Side-chain replacements in a minibinder against a YkoF-like domain

A phenylalanine on one of the target's helices marked the binding site, next to the edge of a β-sheet. The target was a putative thiamin/hydroxymethyl pyrimidine-binding YkoF domain-containing protein from Lactobacillaceae, and the binder was a 93-residue miniprotein. All structures and binding changes described here were predicted by computation, not observed in experiments.

Target sequence: MSEISQISCQLSFYPLGAADYNQIVEQVLQLIRQQTAVTAETNDLATILRGPATDVFQLLEQITDYAQEQKWHFVCNATISNTCGCQLENN

Starting binder: DKLLRLILELLLKNAKNDLVAIEFVKSKNGKYGIGFSHYSKKGKFIFPLWAEWDKKKGKIKFDDEELEFEAKSKKEFLKEILKFLEKIIKKQQ

A model of the two together, with the target as the first chain:
């Protein structure tokens, strides 16, 4: 329990070669909104996930499994930091 | 079912304080891909591992190593990735 670190993850999901791009992205966003294990903030560029690492990774697995079940072609990019930028500000 | 999470946790732990990028790809020809890369604190992009699977065969590329194997399921594919990562991390100790 105490071994779980909090992380931030910038998530981007890009359907490939799909005419229904906006509908696919909306379905992925609905999947993210339906869970409560991690917080999610979506803006024009990406969705920011914050929570325990295991919960964030579980959500990533759910998203990619869901997309594969839908037989979508996609790229899902996740950029993760387990440290804040506090050290970078001092250097 | 927990294999992907174990892989991701292991990679994040091994990355220490570097920025980690993870990429999942499902291409039009049916290949499933997972990539992992680091940005160093100095901003240099590092792409240390790529794995791909076409529903019959998997491939892992890391540094100068390339491993090919048979995998008839995503679970088998992920198990081979986990085995490979555990081996590489053991060598680093």
């Amino acid at each position: 329990m105490s071994e779980i670190s909090q992380i931030s993850c910038q998530l981007s999901f890009y359907p490939l070669g799909a005419a229904d791009y906006n509908q696919i992205v909306e379905q992925v966003l609905q999947l993210i909104r339906q869970q409560t294990a991690v917080t999610a903030e979506t803006n024009d560029l990406a969705t920011i996930l914050r929570g325990p690492a295991t919960d964030v990774f579980q959500l990533l697995e759910q998203i990619t499994d869901y997309a594969q079940e839908q037989k979508w072609h996609f790229v899902c990019n996740a950029t993760i930091s387990n440290t804040c930028g506090c050290q970078l500000e001092n250097n | 079912d927990k294999l992907l999470r174990l892989i991701l946790e292991l990679l994040l732990k091994n990355a220490k304080n570097d920025l980690v990028a993870i990429e999942f790809v499902k291409s039009k020809n049916g290949k499933y891909g997972i990539g992992f890369s680091h940005y160093s604190k100095k901003g240099k992009f590092i792409f240390p591992l790529w794995a791909e699977w076409d529903k019959k065969k998997g491939k892992i590329k890391f540094d100068d190593e390339e491993l090919e194997f048979e995998a008839k399921s995503k679970k088998e594919f992920l198990k081979e990735i986990l085995k490979f990562l555990e081996k590489i991390i053991k060598k680093q100790q």

That phenylalanine, target F57, lay against R5, L8, E9 and L12 of the binder's first helix. The binder's first strand paired with the target's sheet, with V20, I22, F24 and K26 making backbone hydrogen bonds to I80, A78, C76 and F74, respectively. Each variant was built on the incumbent, the best design so far, and compared with it.

Should L12→S be made, the model predicted, recognition of the target would deteriorate sharply. Binder L12 had rested on target F57, and the serine variant had no reliable bound structure. A small polar side chain probably could not cover the aromatic ring as leucine had. The starting design remained the incumbent.

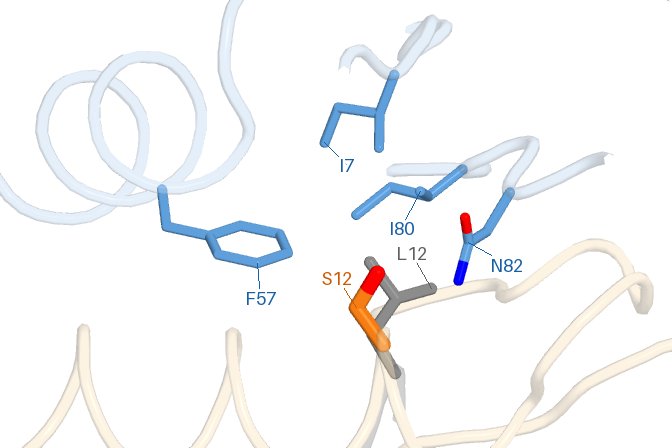
L12→S near target I7, F57, I80 and N82, with the old side chain gray, the new one orange and target residues blue. The close-ups each come from a single predicted structure, whose polar contacts are dashed; a bond that most other predictions lack is treated as absent in the text.

Owing to K74→L, the predicted complex weakened greatly. From the binder's second helix, K74 had formed a salt bridge with target D65 and a hydrogen bond with Q68. Leucine can form neither, which may explain why the model could no longer place the binder with confidence. Lysine stayed.

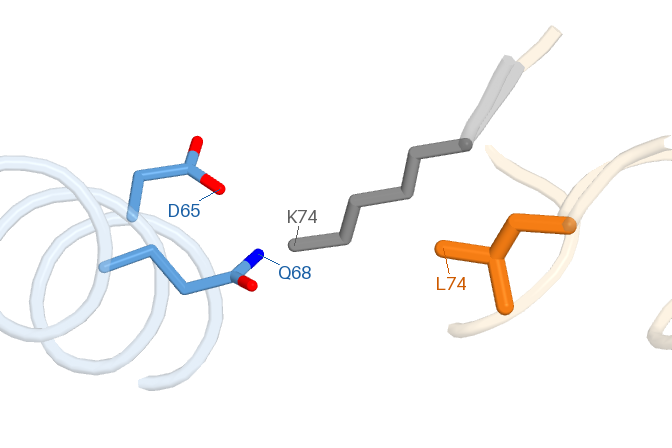
K74→L with target D65 and Q68.

F24→R within the binder's first strand strongly disfavored predicted binding, and was dropped. F24 had lain against target T64 and C76. No dependable arrangement emerged for the arginine variant, but burying a charge between the target's helix and sheet would plausibly be costly.

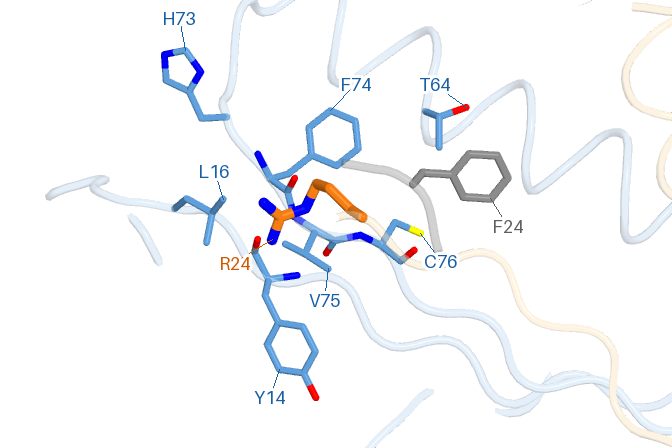
F24→R, overlaid on the earlier design's pose, with target residues including T64, F74, V75 and C76.

In the variant combining V25→F and S27→N, predicted recognition was poorer. Binder V25 had touched target V75, and S27 had made a backbone hydrogen bond with H73. The variant's position on the target was uncertain, and the effects of the two strand replacements could not be separated. Neither was kept.

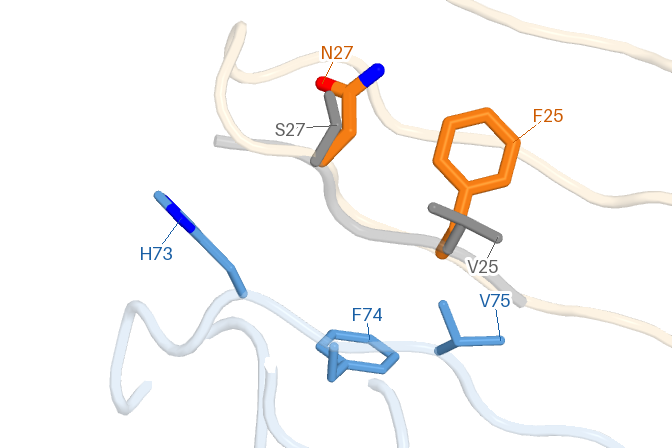
V25→F and S27→N with target H73, F74 and V75.

Should K26→R be made, recognition was expected to improve. Binder K26 had lain against target H73 and F74. Arginine preserved the backbone pairing with F74, nestled against Q68, K71 and F74, and hydrogen-bonded to the backbone of K71 and W72. Its guanidinium group can donate to several carbonyls at once, which seemed to suit this loop. Elsewhere, binder R5 lost its bond to Q58, I22 its contact with I80, and S27 its bond to H73, yet the variant became the incumbent.

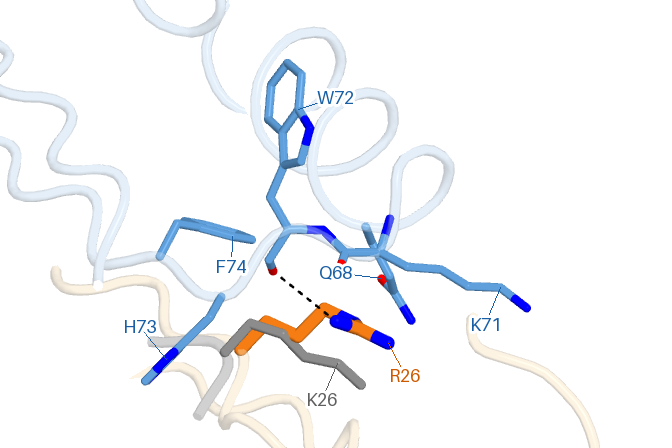
K26→R with target Q68, K71, W72, H73 and F74.

Owing to K13→I, the modelled complex weakened. K13, in the binder's first helix, had no consistent partner, whereas isoleucine reached target I4. Binder R5 traded contact with T54 for a hydrogen bond to Q58 and a salt bridge with E61, while F24 slipped away from L60. These mixed changes did not clearly explain the decline, and lysine was retained.

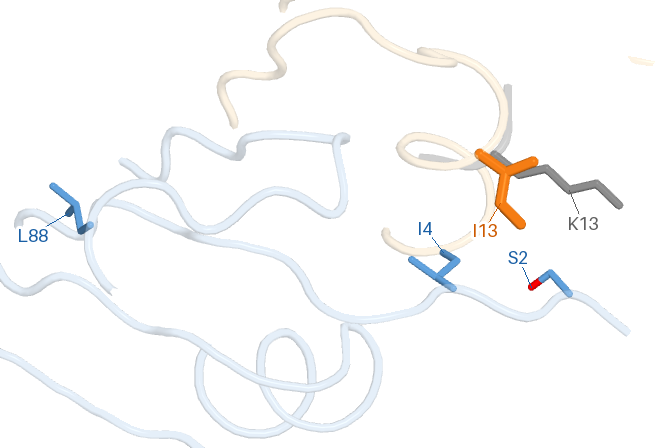
K13→I with target S2, I4 and L88.

L8→S together with E9→P in the binder's first helix heavily disfavored predicted binding. Both original residues had pressed on target F57, and E9 also on T54. The variant could not be positioned reliably and was discarded. Serine offers little hydrophobic surface and proline interrupts helical hydrogen bonding, so either could have been responsible.

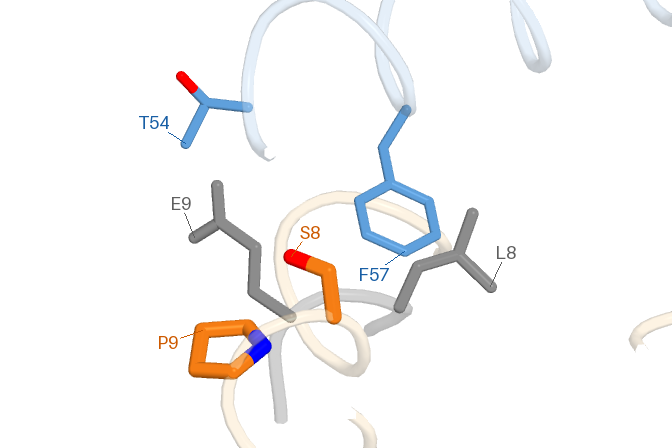
L8→S and E9→P with target T54 and F57.

In the L12→Y variant, predicted recognition was better. Where binder L12 had contacted F57, tyrosine spanned target I7, F57 and I80. Binder L3 also gained a backbone hydrogen bond with E61, although R5 lost contact with T54 and Y32 with Q68. Taken with the serine result, this suggested a hydrophobic hollow that rewarded a larger side chain. Y12 joined R26 in the incumbent.

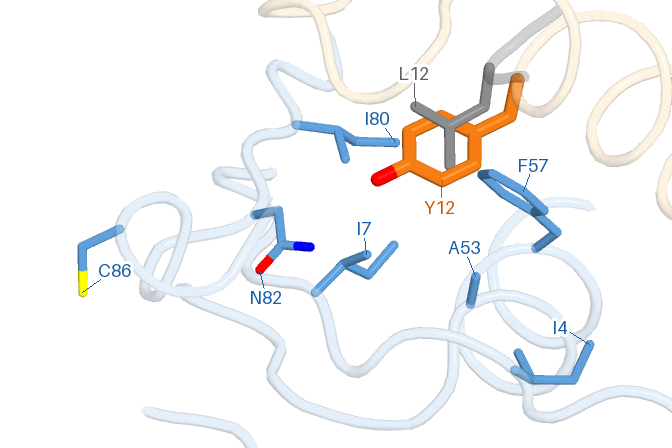
L12→Y with target residues including I7, A53, F57 and I80.

Should L8→F be made, the prediction ran, recognition would deteriorate severely. Phenylalanine kept binder L8's contact with target F57 and added L60, while Y12 gained N82 and L3 lost its backbone bond with E61. The ring may have been too bulky for the helix to sit as before. Extra contacts did not guarantee a better design, and leucine stayed.

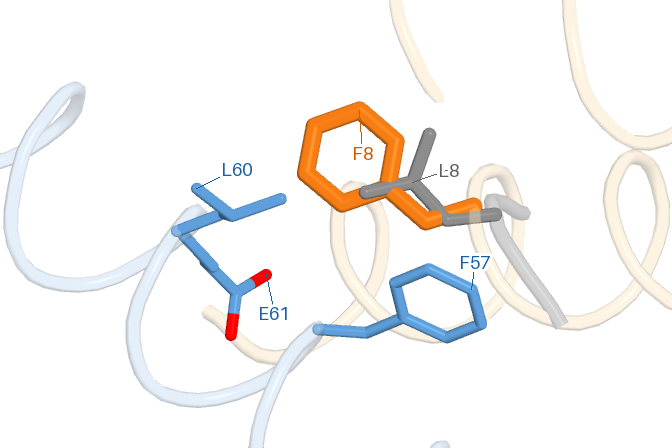
L8→F with target F57, L60 and E61.

Owing to A21→M, the predicted complex strengthened. A21, in the binder's first strand, had only grazed target A78, and methionine merely brushed A78 and T79. Such faint contacts did not account for the gain. M21 was carried forward.

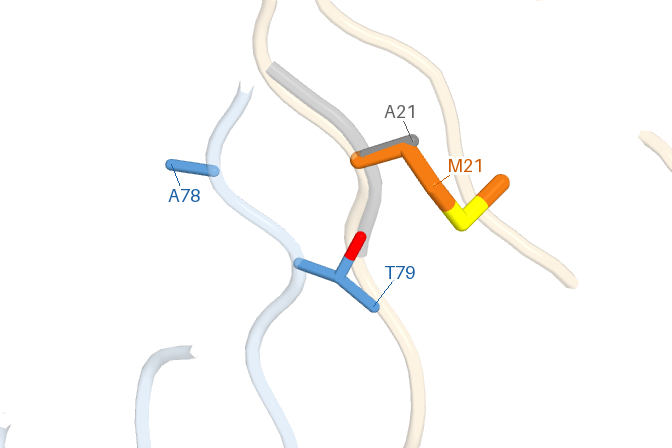
A21→M with target A78 and T79.

D1→N at the binder's tip, combined with F24→L in its strand, had a roughly neutral influence on predicted binding. Residue 1 hardly reached target E61 in either form. Leucine kept F24's contact with T64 and its backbone pairing with C76, but lost side-chain contact with L60 and C76. Meanwhile binder I22 gained F57, and R26 touched and hydrogen-bonded to H73. Position 24 thus appeared to accept a smaller hydrophobic residue more readily than a charged one, although the replacements could have offset each other. The incumbent stood.

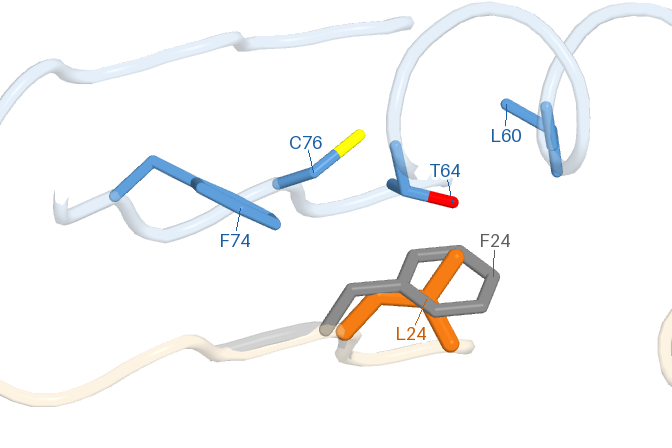
F24→L with target L60, T64, F74 and C76.

In the variant combining L8→I and D18→L, predicted recognition was far poorer. Isoleucine still met target F57. Binder loop residue D18 had only skimmed I80 and N82, whereas leucine paired with N82 through the backbone and touched T83. Binder I22 and E23 gained contacts with I80 and V75, but E9 lost T54, Y12 lost I7 and F24 lost L60. A β-branched side chain may have unsettled the helix, but the loop replacement could equally have been to blame. Both were dropped.

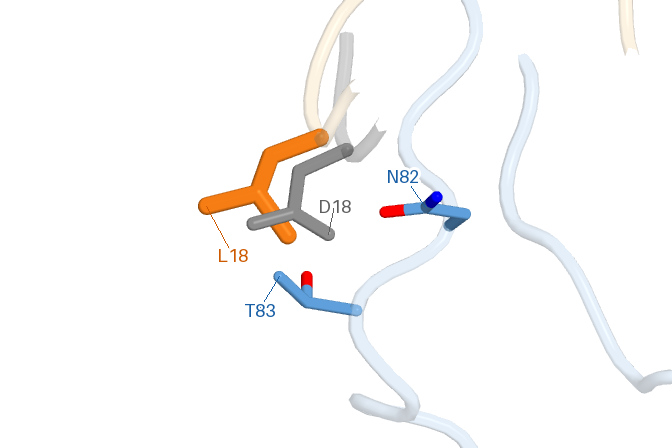
D18→L with target N82 and T83.

Should K2→N and L3→S both be made, recognition was predicted to improve. At the start of the binder's first helix, K2 had been marginally in touch with target E61, and asparagine was similarly loose near Q58 and E61. Serine kept L3's backbone bond with E61. Binder K74 exchanged its hydrogen bond to Q68 for one to the backbone of T64. Asparagine and serine often cap helices, which might have helped, but the contacts gave no clear reason and neither replacement was tested alone. Both entered the incumbent.

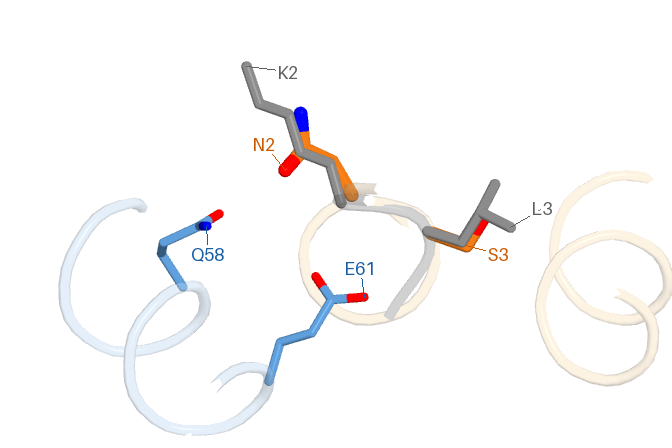
K2→N and L3→S with target Q58 and E61.

Owing to K16→M, the modelled complex weakened markedly. Binder loop residue K16 had made a backbone hydrogen bond with target N82, while methionine only hovered near N82 and E89. Binder L8 gained contact with L60 and R26 a bond to Q68, but R5 lost its hydrogen bonds with T54, Q58 and E61. The distant losses suggested a shift of the whole helix, and K16 was kept.

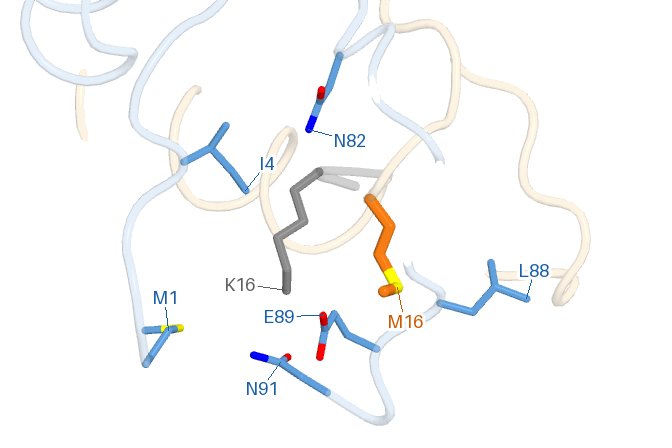
K16→M with target residues including I4, N82, L88 and E89.

R26→P within the binder's first strand greatly disfavored predicted binding. Proline still touched target F74, but arginine's contacts with Q68 and K71 and all its hydrogen bonds were gone. Binder F24 lost L60 and V25 lost V75, though K74 regained its bond to Q68. Unlike lysine and arginine, proline has no backbone NH, so it probably frayed the strand pairing. Arginine stayed.

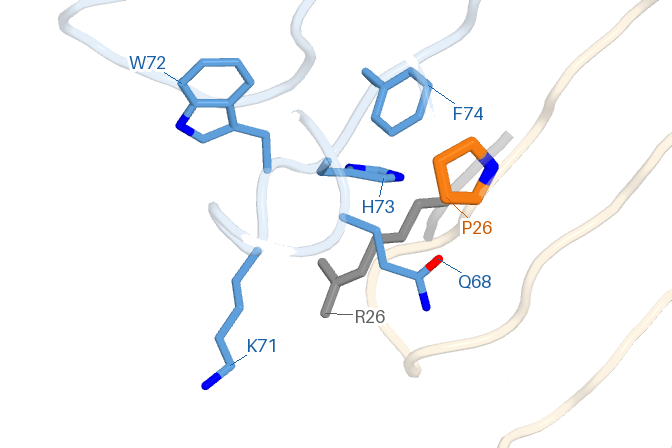
R26→P with target Q68, K71, W72, H73 and F74.

In the S27→D variant, predicted recognition was essentially intact. At this position in the binder's strand, serine and aspartate alike scarcely met target H73, and binder Y12 lost contact with A53. The side chain seemed to contribute little, and the incumbent was unchanged.

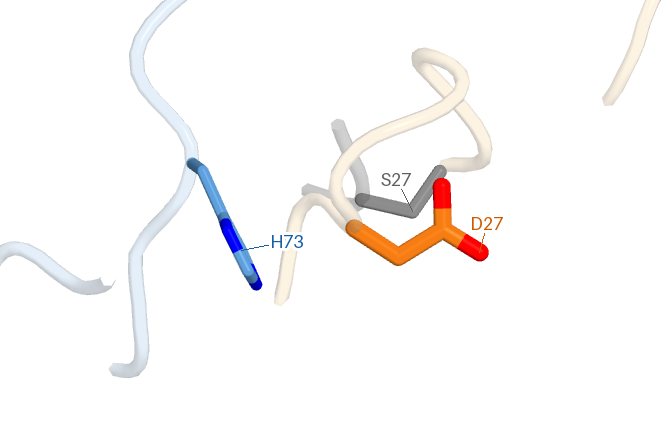
S27→D with target H73.

The best design overall carried K2→N, L3→S, L12→Y, A21→M and K26→R. Its predicted binding was far better than that of the starting design, and its interface was modelled with confidence.

Final binder: DNSLRLILELLYKNAKNDLVMIEFVRSKNGKYGIGFSHYSKKGKFIFPLWAEWDKKKGKIKFDDEELEFEAKSKKEFLKEILKFLEKIIKKQQ

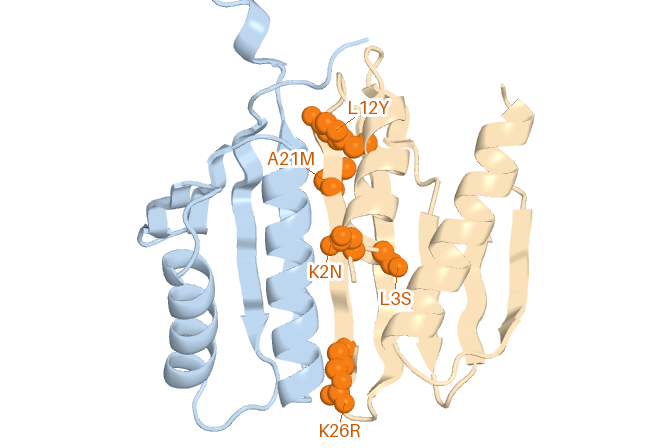
The final complex, with the target pale blue, the binder pale orange and side chains that differ from the start as orange spheres.

The predictions favored a binder that covered target F57 with a helix and extended the target's sheet with a strand. On the helix, they favored leucine at position 8 and a large aromatic at 12 to reach I7, A53, F57 and I80, with R5 and E9 hydrogen-bonding nearby. On the strand, they favored unbroken backbone pairing at 20, 22, 24 and 26, a hydrophobic side chain at 24, and arginine at 26 for the target loop at K71 and W72. They also favored keeping binder K16 near N82 and binder K74 opposite D65. Methionine at 21 and the N2/S3 pair helped for less clear reasons. The choices to avoid were a small polar residue at 12, phenylalanine at 8, arginine at 24, proline in the paired strand, and hydrophobic replacements for the binder's lysines at 13, 16 and 74.